The target, a winged helix-turn-helix domain-containing protein from Sulfolobaceae (possibly a single domain of it): MFPSRKKRTEFDIEHDILSACKSGIRKTALMYKANLSYELAKKYISRLLRRGFISFDGTLYYTTESGLKRLEDLEEFQKKRSEFEAICEKLRSASRDMPEEDTTKKEGHRFFGRTMEKKGRHT

The starting design, a 65-residue minibinder: GYRDRRRRREKYREFFDDFRRYAMELIEENARRNPELAKEIKEKAEYLLFKLEQDIDILFDDDDD

Modelled complex:
Amino acid sequence: MFPSRKKRTEFDIEHDILSACKSGIRKTALMYKANLSYELAKKYISRLLRRGFISFDGTLYYTTESGLKRLEDLEEFQKKRSEFEAICEKLRSASRDMPEEDTTKKEGHRFFGRTMEKKGRHT
Amino acid sequence: GYRDRRRRREKYREFFDDFRRYAMELIEENARRNPELAKEIKEKAEYLLFKLEQDIDILFDDDDD
Repeated sequence: MFPSRKKRTEFDIEHDILSACKSGIRKTALMYKANLSYELAKKYISRLLRRGFISFDGTLYYTTESGLKRLEDLEEFQKKRSEFEAICEKLRSASRDMPEEDTTKKEGHRFFGRTMEKKGRHT
Repeated sequence: GYRDRRRRREKYREFFDDFRRYAMELIEENARRNPELAKEIKEKAEYLLFKLEQDIDILFDDDDD
């Protein structure tokens, strides 16, 4: 089970920061554009500075040359992740719309879902 | 640190393993009706999962904190 798309992974946060810093950006504008809380900004801006993916000139943050290459890698990862998720959604939709082989009875609890989830199992 | 990076990488690999199982179950559910389409989709899904795992290794290799 892949993490929720609404909650960003650490790589999504890196992507958003690197993308926002391409043309130079002030910290407060960066936090707004990359949707950063104070704690996320503190953690990830320092991490990206330390790794040399962004630089700070005293006023603006800029994505460096190595940061642009990192951004390309992050975008390829996001693209492949999205393609795989789309495949799974297509299959899930096809399963819901598939006619049952036994069309005379619709009592299979796998097709109707269960009224309660099983805990401690992930297969 | 390298231990934190290793822990985060292992977490992602666990997610990929769970995700692989989920995807394979969906493919198997569809295989009876359209076995050739299910085979094609399975091959594409396995390829994408393999590439995603490689991308994670690359992304964590650049993170030497």

The site was largely helical. Target residues Phe11, Phe77, Phe84, Ile87 and Leu91 formed a hydrophobic strip, bordered by charged residues such as Glu10, Arg51, Arg70 and Lys80. The binder laid two helices along it, followed by an acidic tail. All structures and effects described here come from computational prediction and may not reflect real binding.

Each variant was made from, and compared with, the best design up to that point, called the template. All substitutions were in the binder.

## Variant 1: positions 15 and 52

There was reason to expect that Phe15→Pro/Leu52→Phe made binding much weaker, and the template was kept. The variant could not be placed reliably on the target. Phe15 had made no consistent contact, whereas Leu52 had rested against target Phe77, Lys80, Arg81 and Phe84. Proline may have disrupted helix 1, or the aromatic ring may have crowded the interface; the pair could not distinguish these causes.

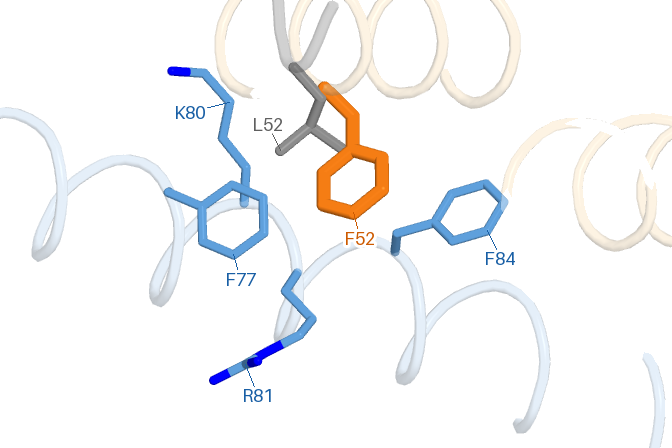
Leu52→Phe with target Phe77, Lys80, Arg81 and Phe84; in close-ups the old side chain is gray, the new one orange and the target's residues blue. Throughout, dashed lines are the polar contacts of just the one model drawn; the text counts only contacts that most of the models share.

## Variant 2: positions 33 and 52

Arg33→Lys/Leu52→Met rendered the binder more potent in the prediction, and this variant became the template. Lys33 gave up arginine's contact with target Met98, while Met52 kept all of leucine's partners. Flexible methionine may have fitted better between target Phe77 and Phe84, although neither substitution was tested alone.

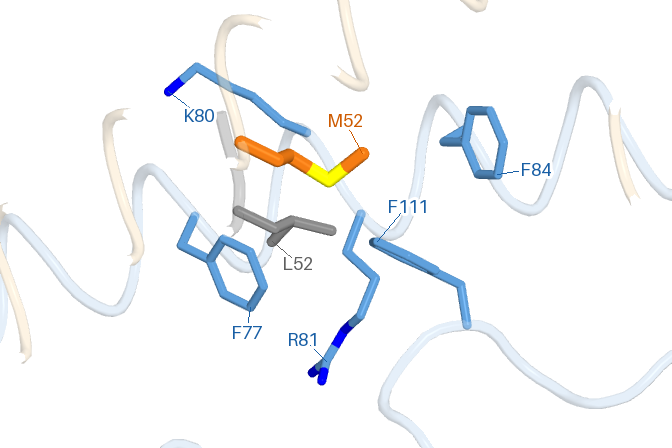
Leu52→Met with target Phe77, Lys80, Arg81, Phe84 and Phe111.

## Variant 3: positions 55 and 56

After Asp55→Gly/Ile56→Ser, the binder showed a large loss in predicted affinity, and both substitutions were discarded. In helix 2, Asp55 had lain against target Phe77 and formed a salt bridge with Lys80; glycine did neither. Ile56 had covered target Phe11 and Phe77, which serine only grazed. Lost packing, lost charge pairing and glycine's low helix propensity could all have contributed.

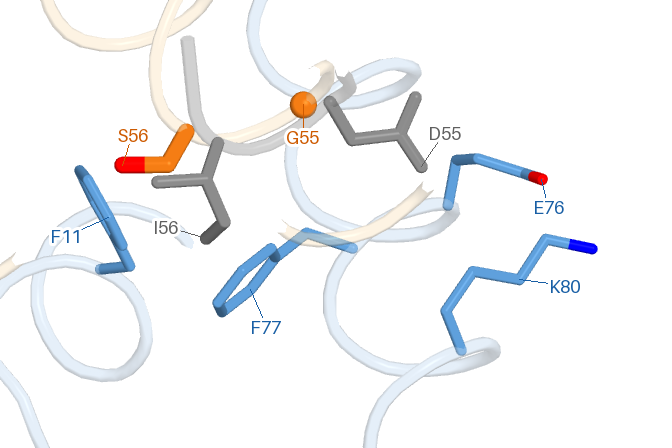
Asp55→Gly/Ile56→Ser with target Phe11, Glu76, Phe77 and Lys80.

## Variant 4: position 63

The Asp63→Glu variant was predicted to perform better than the template, and replaced it. In the tail, Asp63 had formed a salt bridge with target Arg51. Glutamate, longer by a methylene group, kept that bridge and also reached target Arg70. The added attraction apparently outweighed its proximity to the target's acidic Glu10 and Glu14.

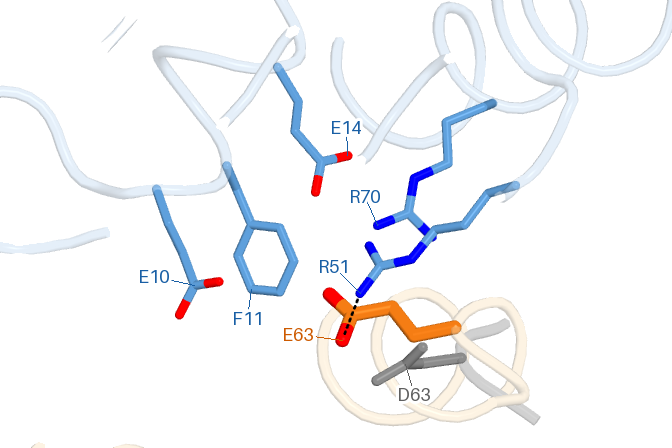
Asp63→Glu with target Glu10, Phe11, Glu14, Arg51 and Arg70.

## Variant 5: position 63

Glu63→Ala was expected to weaken binding, so glutamate stayed. Alanine lost the salt bridges to target Arg51 and Arg70 and scarcely reached Arg51 at all. The binder shifted, bringing its Leu59 against target Phe77 and its Phe60 against target Glu10, but this seemingly did not compensate for the missing carboxylate.

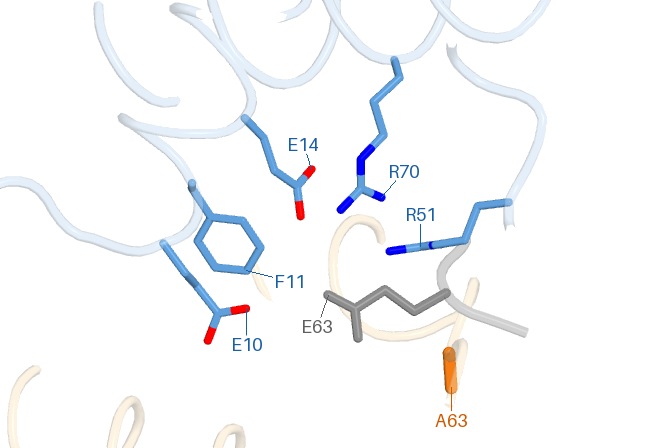
Glu63→Ala with target Glu10, Phe11, Glu14, Arg51 and Arg70.

## Variant 6: position 49

Leu49→Trp rendered the binder much less potent in the prediction and was rejected. Both side chains touched target Phe84 from helix 2. Elsewhere, binder Ile56 lost target Phe11, while binder Tyr12 and Leu59 gained target Thr9 and Phe77, respectively. These distant changes suggested that the bulky indole had altered how the helices sat.

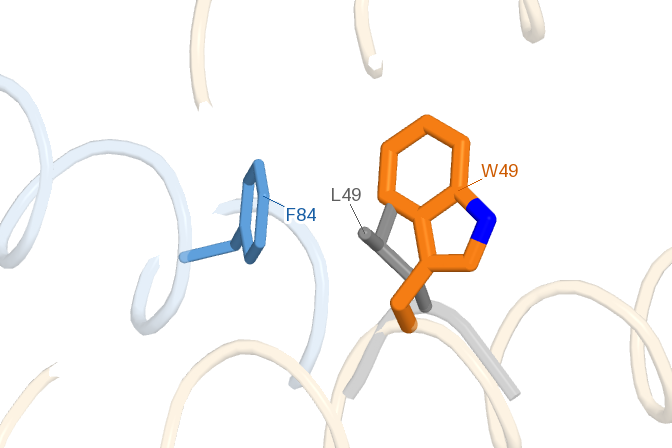
Leu49→Trp with target Phe84.

## Variant 7: position 48

After Leu48→Phe, predicted affinity fell far below that of the template, which was retained. Leu48, in helix 2, had nestled against target Lys80, Glu83 and Phe84. With phenylalanine, no reliable binding arrangement emerged. A rigid ring may have been too large for this space, though there were no dependable contacts to confirm it.

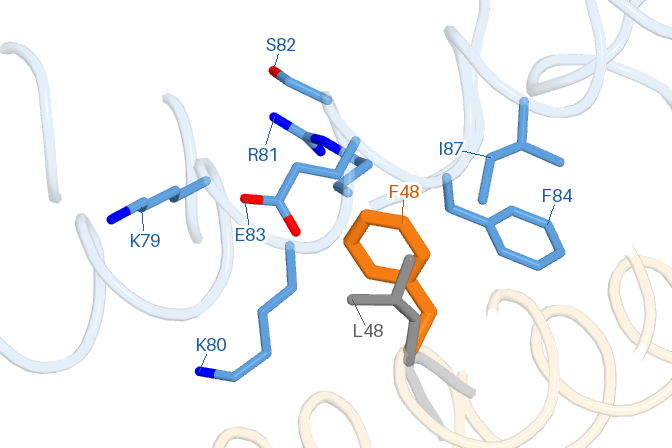
Leu48→Phe, with the variant laid onto the earlier design's pose, beside target Lys79, Lys80, Arg81, Ser82, Glu83, Phe84 and Ile87.

## Variant 8: position 30

The Asn30→Leu variant performed better than the template in the prediction and was carried forward. Asn30, in helix 1, had touched target Leu91 and formed hydrogen bonds to its backbone and to Ser95. Leucine kept only the packing against Leu91, and binder Tyr22 gained contact with target Cys88. Exposed hydrogen bonds compete with water, so a nonpolar, helix-favoring residue was plausibly worth more here.

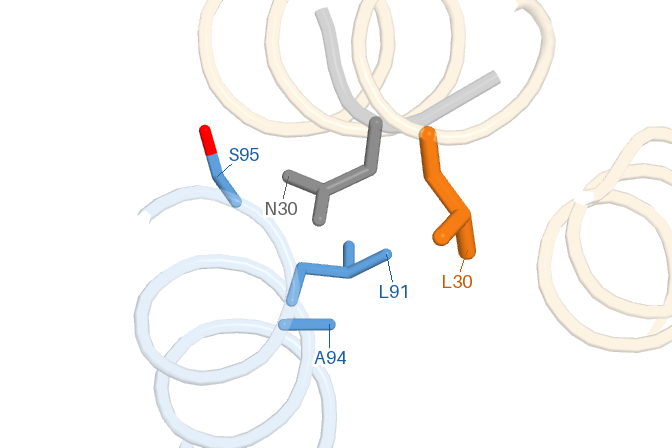
Asn30→Leu with target Leu91, Ala94 and Ser95.

## Variant 9: positions 15 and 55

There was reason to expect that Phe15→Leu/Asp55→Glu made binding neither stronger nor weaker, and the template stood. Phe15, which by then touched target Thr115 and Met116, gave way to a leucine touching Phe112. Glu55 still met target Phe77 but lost the Lys80 salt bridge and approached acidic Asp73 and Glu76. Binder Arg8 and Tyr22 also lost packing contacts. The contacts did not explain why these losses cost so little.

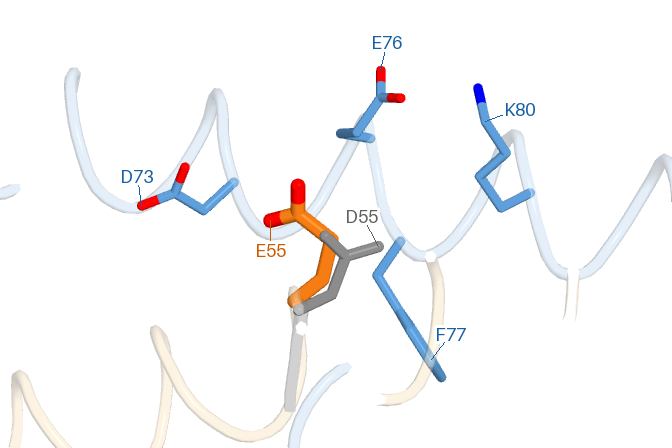
Asp55→Glu with target Asp73, Glu76, Phe77 and Lys80.

## Variant 10: position 26

Leu26→Phe rendered the binder less potent in the prediction and was not kept. Leucine, in helix 1, had contacted target Leu91 and Arg92; phenylalanine contacted Leu91 and Ser95. Far away, binder Arg8 no longer lay against target Glu10. The ring may have been an awkward fit beside target Leu91.

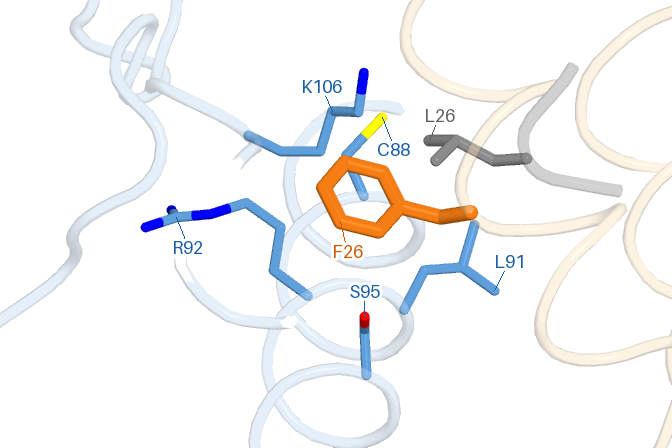
Leu26→Phe with target Cys88, Leu91, Arg92, Ser95 and Lys106.

## Variant 11: position 49

After Leu49→Glu, the binder showed a loss in predicted affinity, and leucine remained. Glutamate made only glancing contact with target Phe84, whose nonpolar ring offered no partner for its charge. Together with the tryptophan result, this suggested that the position needed a hydrophobic side chain of moderate size.

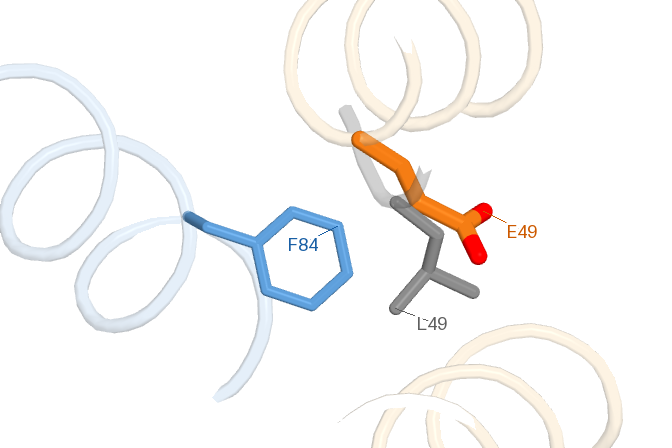
Leu49→Glu with target Phe84.

## Variant 12: positions 19, 59 and 64

The Phe19→Met/Leu59→Ile/Asp64→Pro variant was predicted to outperform the template and took its place. Met19, in helix 1, kept contact with target Phe84 and added Phe111. Ile59, in helix 2, retained target Phe11, Asp73 and Leu74 and the backbone hydrogen bond to Arg70, but no longer packed against that arginine.

In the tail, Pro64 rested on target Arg51 and Phe53, whereas aspartate had had no consistent partner. Binder Asp62 gained a salt bridge with target Lys69, and binder Glu63 settled against target Arg70, although binder Arg8 also approached that positive charge. Proline may have steadied the tail, but no single substitution could be credited.

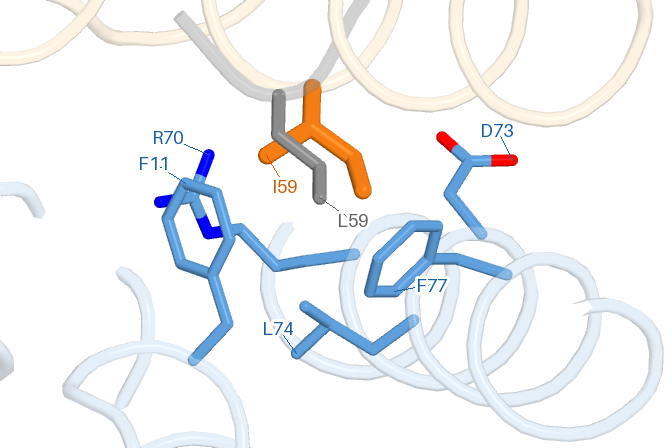
Leu59→Ile with target Phe11, Arg70, Asp73, Leu74 and Phe77.

## Variant 13: positions 8 and 55

Arg8→Gly/Asp55→Glu was expected to make binding much weaker, and the template was kept. Glycine removed the packing and salt bridge between Arg8 and target Glu10, and binder Tyr12 also lost that partner. Glu55 again gave up target Lys80, as did binder Leu48. Because Asp55→Glu had been tolerated in variant 9, the loss of arginine or glycine's loosening of helix 1 was the likelier cause, though the backgrounds differed.

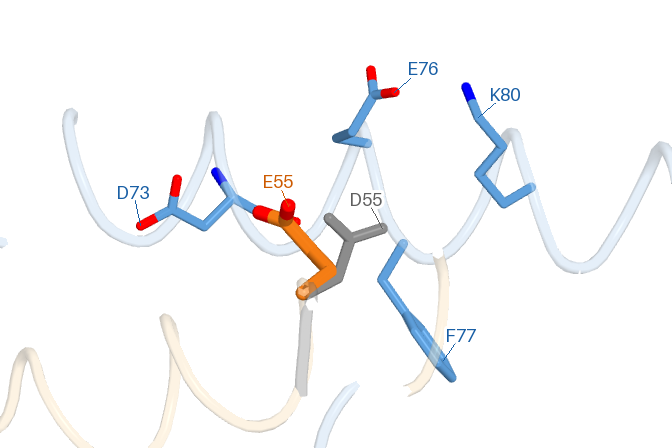
Asp55→Glu with target Asp73, Glu76, Phe77 and Lys80.

## Variant 14: positions 12 and 43

Tyr12→Phe/Glu43→Ala rendered the binder neither more nor less potent in the prediction, so neither substitution was adopted. Phe12, in helix 1, kept tyrosine's contacts with target Glu10 and Phe11 and added Thr9, suggesting that the hydroxyl was dispensable. Position 43 had no lasting contact in either form. Binder Tyr22 gained target Phe112, while binder Asp62 lost its bridge to target Lys69.

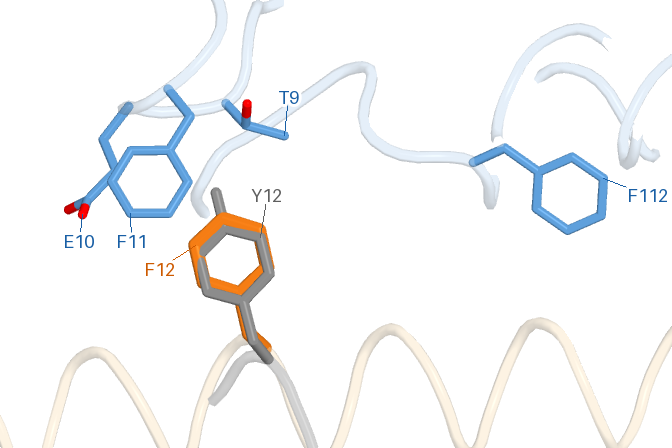
Tyr12→Phe with target Thr9, Glu10, Phe11 and Phe112.

## Variant 15: positions 22 and 23

After Tyr22→Glu/Ala23→Leu, predicted affinity was level with that of the template, which stayed in place. In helix 1, position 22 exchanged packing against target Cys88 for a salt bridge with Arg92, and Leu23 touched target Phe84 as alanine had. Binder Glu29 and Ala45 gained packing against target Ser95 and Ile87, respectively. Gains and losses may simply have balanced.

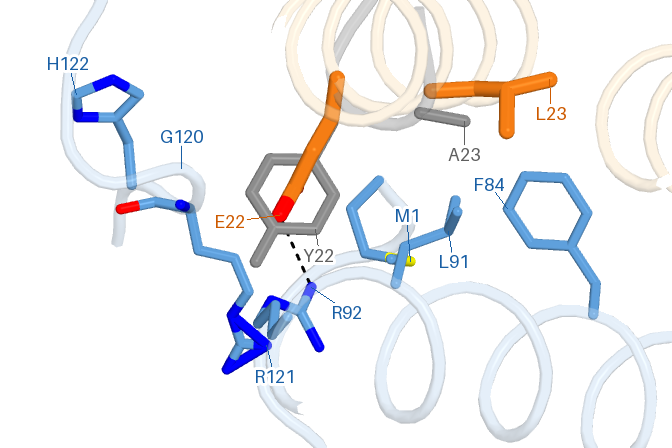
Tyr22→Glu/Ala23→Leu, with the old binder laid onto the new pose, beside target Met1, Phe84, Leu91, Arg92, Gly120, Arg121 and His122.

## Variant 16: position 26

The Leu26→Glu variant performed on par with the template in the prediction and was not adopted. Glutamate lost leucine's contact with target Cys88 but still touched Leu91, presumably through its methylene groups. Since phenylalanine had fared worse, shape appeared to matter more here than hydrophobicity.

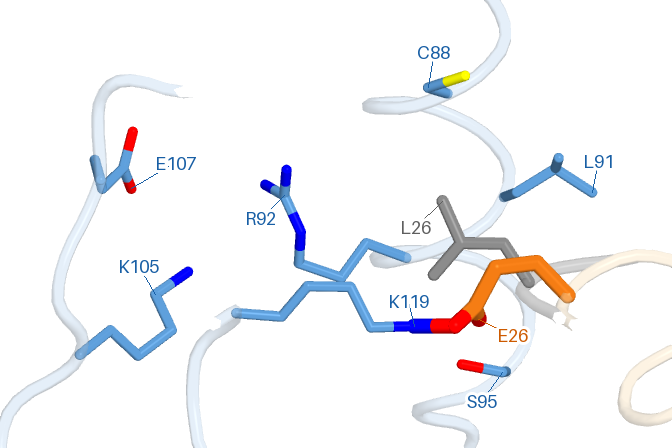
Leu26→Glu with target Cys88, Leu91, Arg92, Ser95, Lys105, Glu107 and Lys119.

## The final design

The best design overall was variant 12: GYRDRRRRREKYREFFDDMRRYAMELIEELARKNPELAKEIKEKAEYLLFKMEQDIDIIFDDEPD

It carried Phe19→Met/Asn30→Leu/Arg33→Lys/Leu52→Met/Leu59→Ile/Asp63→Glu/Asp64→Pro. Its interface was modelled with confidence, and it was predicted to bind far better than the starting design.

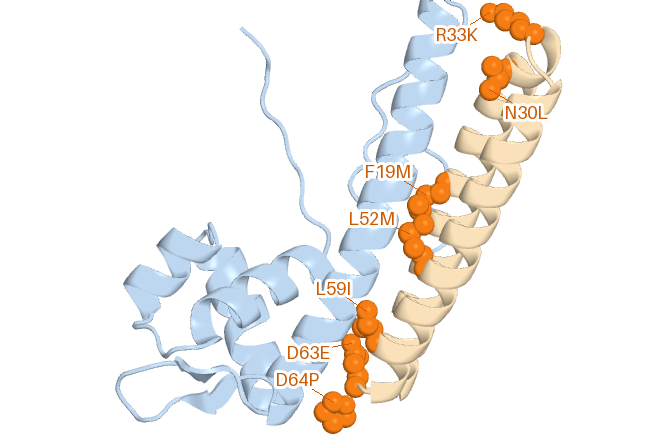
The final complex, with the target pale blue, the binder pale orange and the side chains that differ from the start as orange spheres.

The predictions favored medium-sized nonpolar side chains along the target's hydrophobic strip. Binder Met19, Leu48, Leu49 and Met52 surrounded target Phe84, Ile56 and Ile59 covered target Phe11, and Leu30 served better than asparagine against target Leu91. At the charged end, they favored glutamate at binder position 63, within reach of target Arg51 and Arg70, and probably arginine at position 8, opposite target Glu10. The evidence for Met19, Met52, Ile56, Ile59, Pro64 and Arg8 came only from combined substitutions.

The predictions disfavored aromatic replacements at binder positions 26, 48 and 49, an acidic residue at 49 and removal of the charge at 63. Every variant that put glycine or proline into a helix also fared much worse, although each carried another substitution. Positions 12, 22, 23 and 43 appeared more tolerant.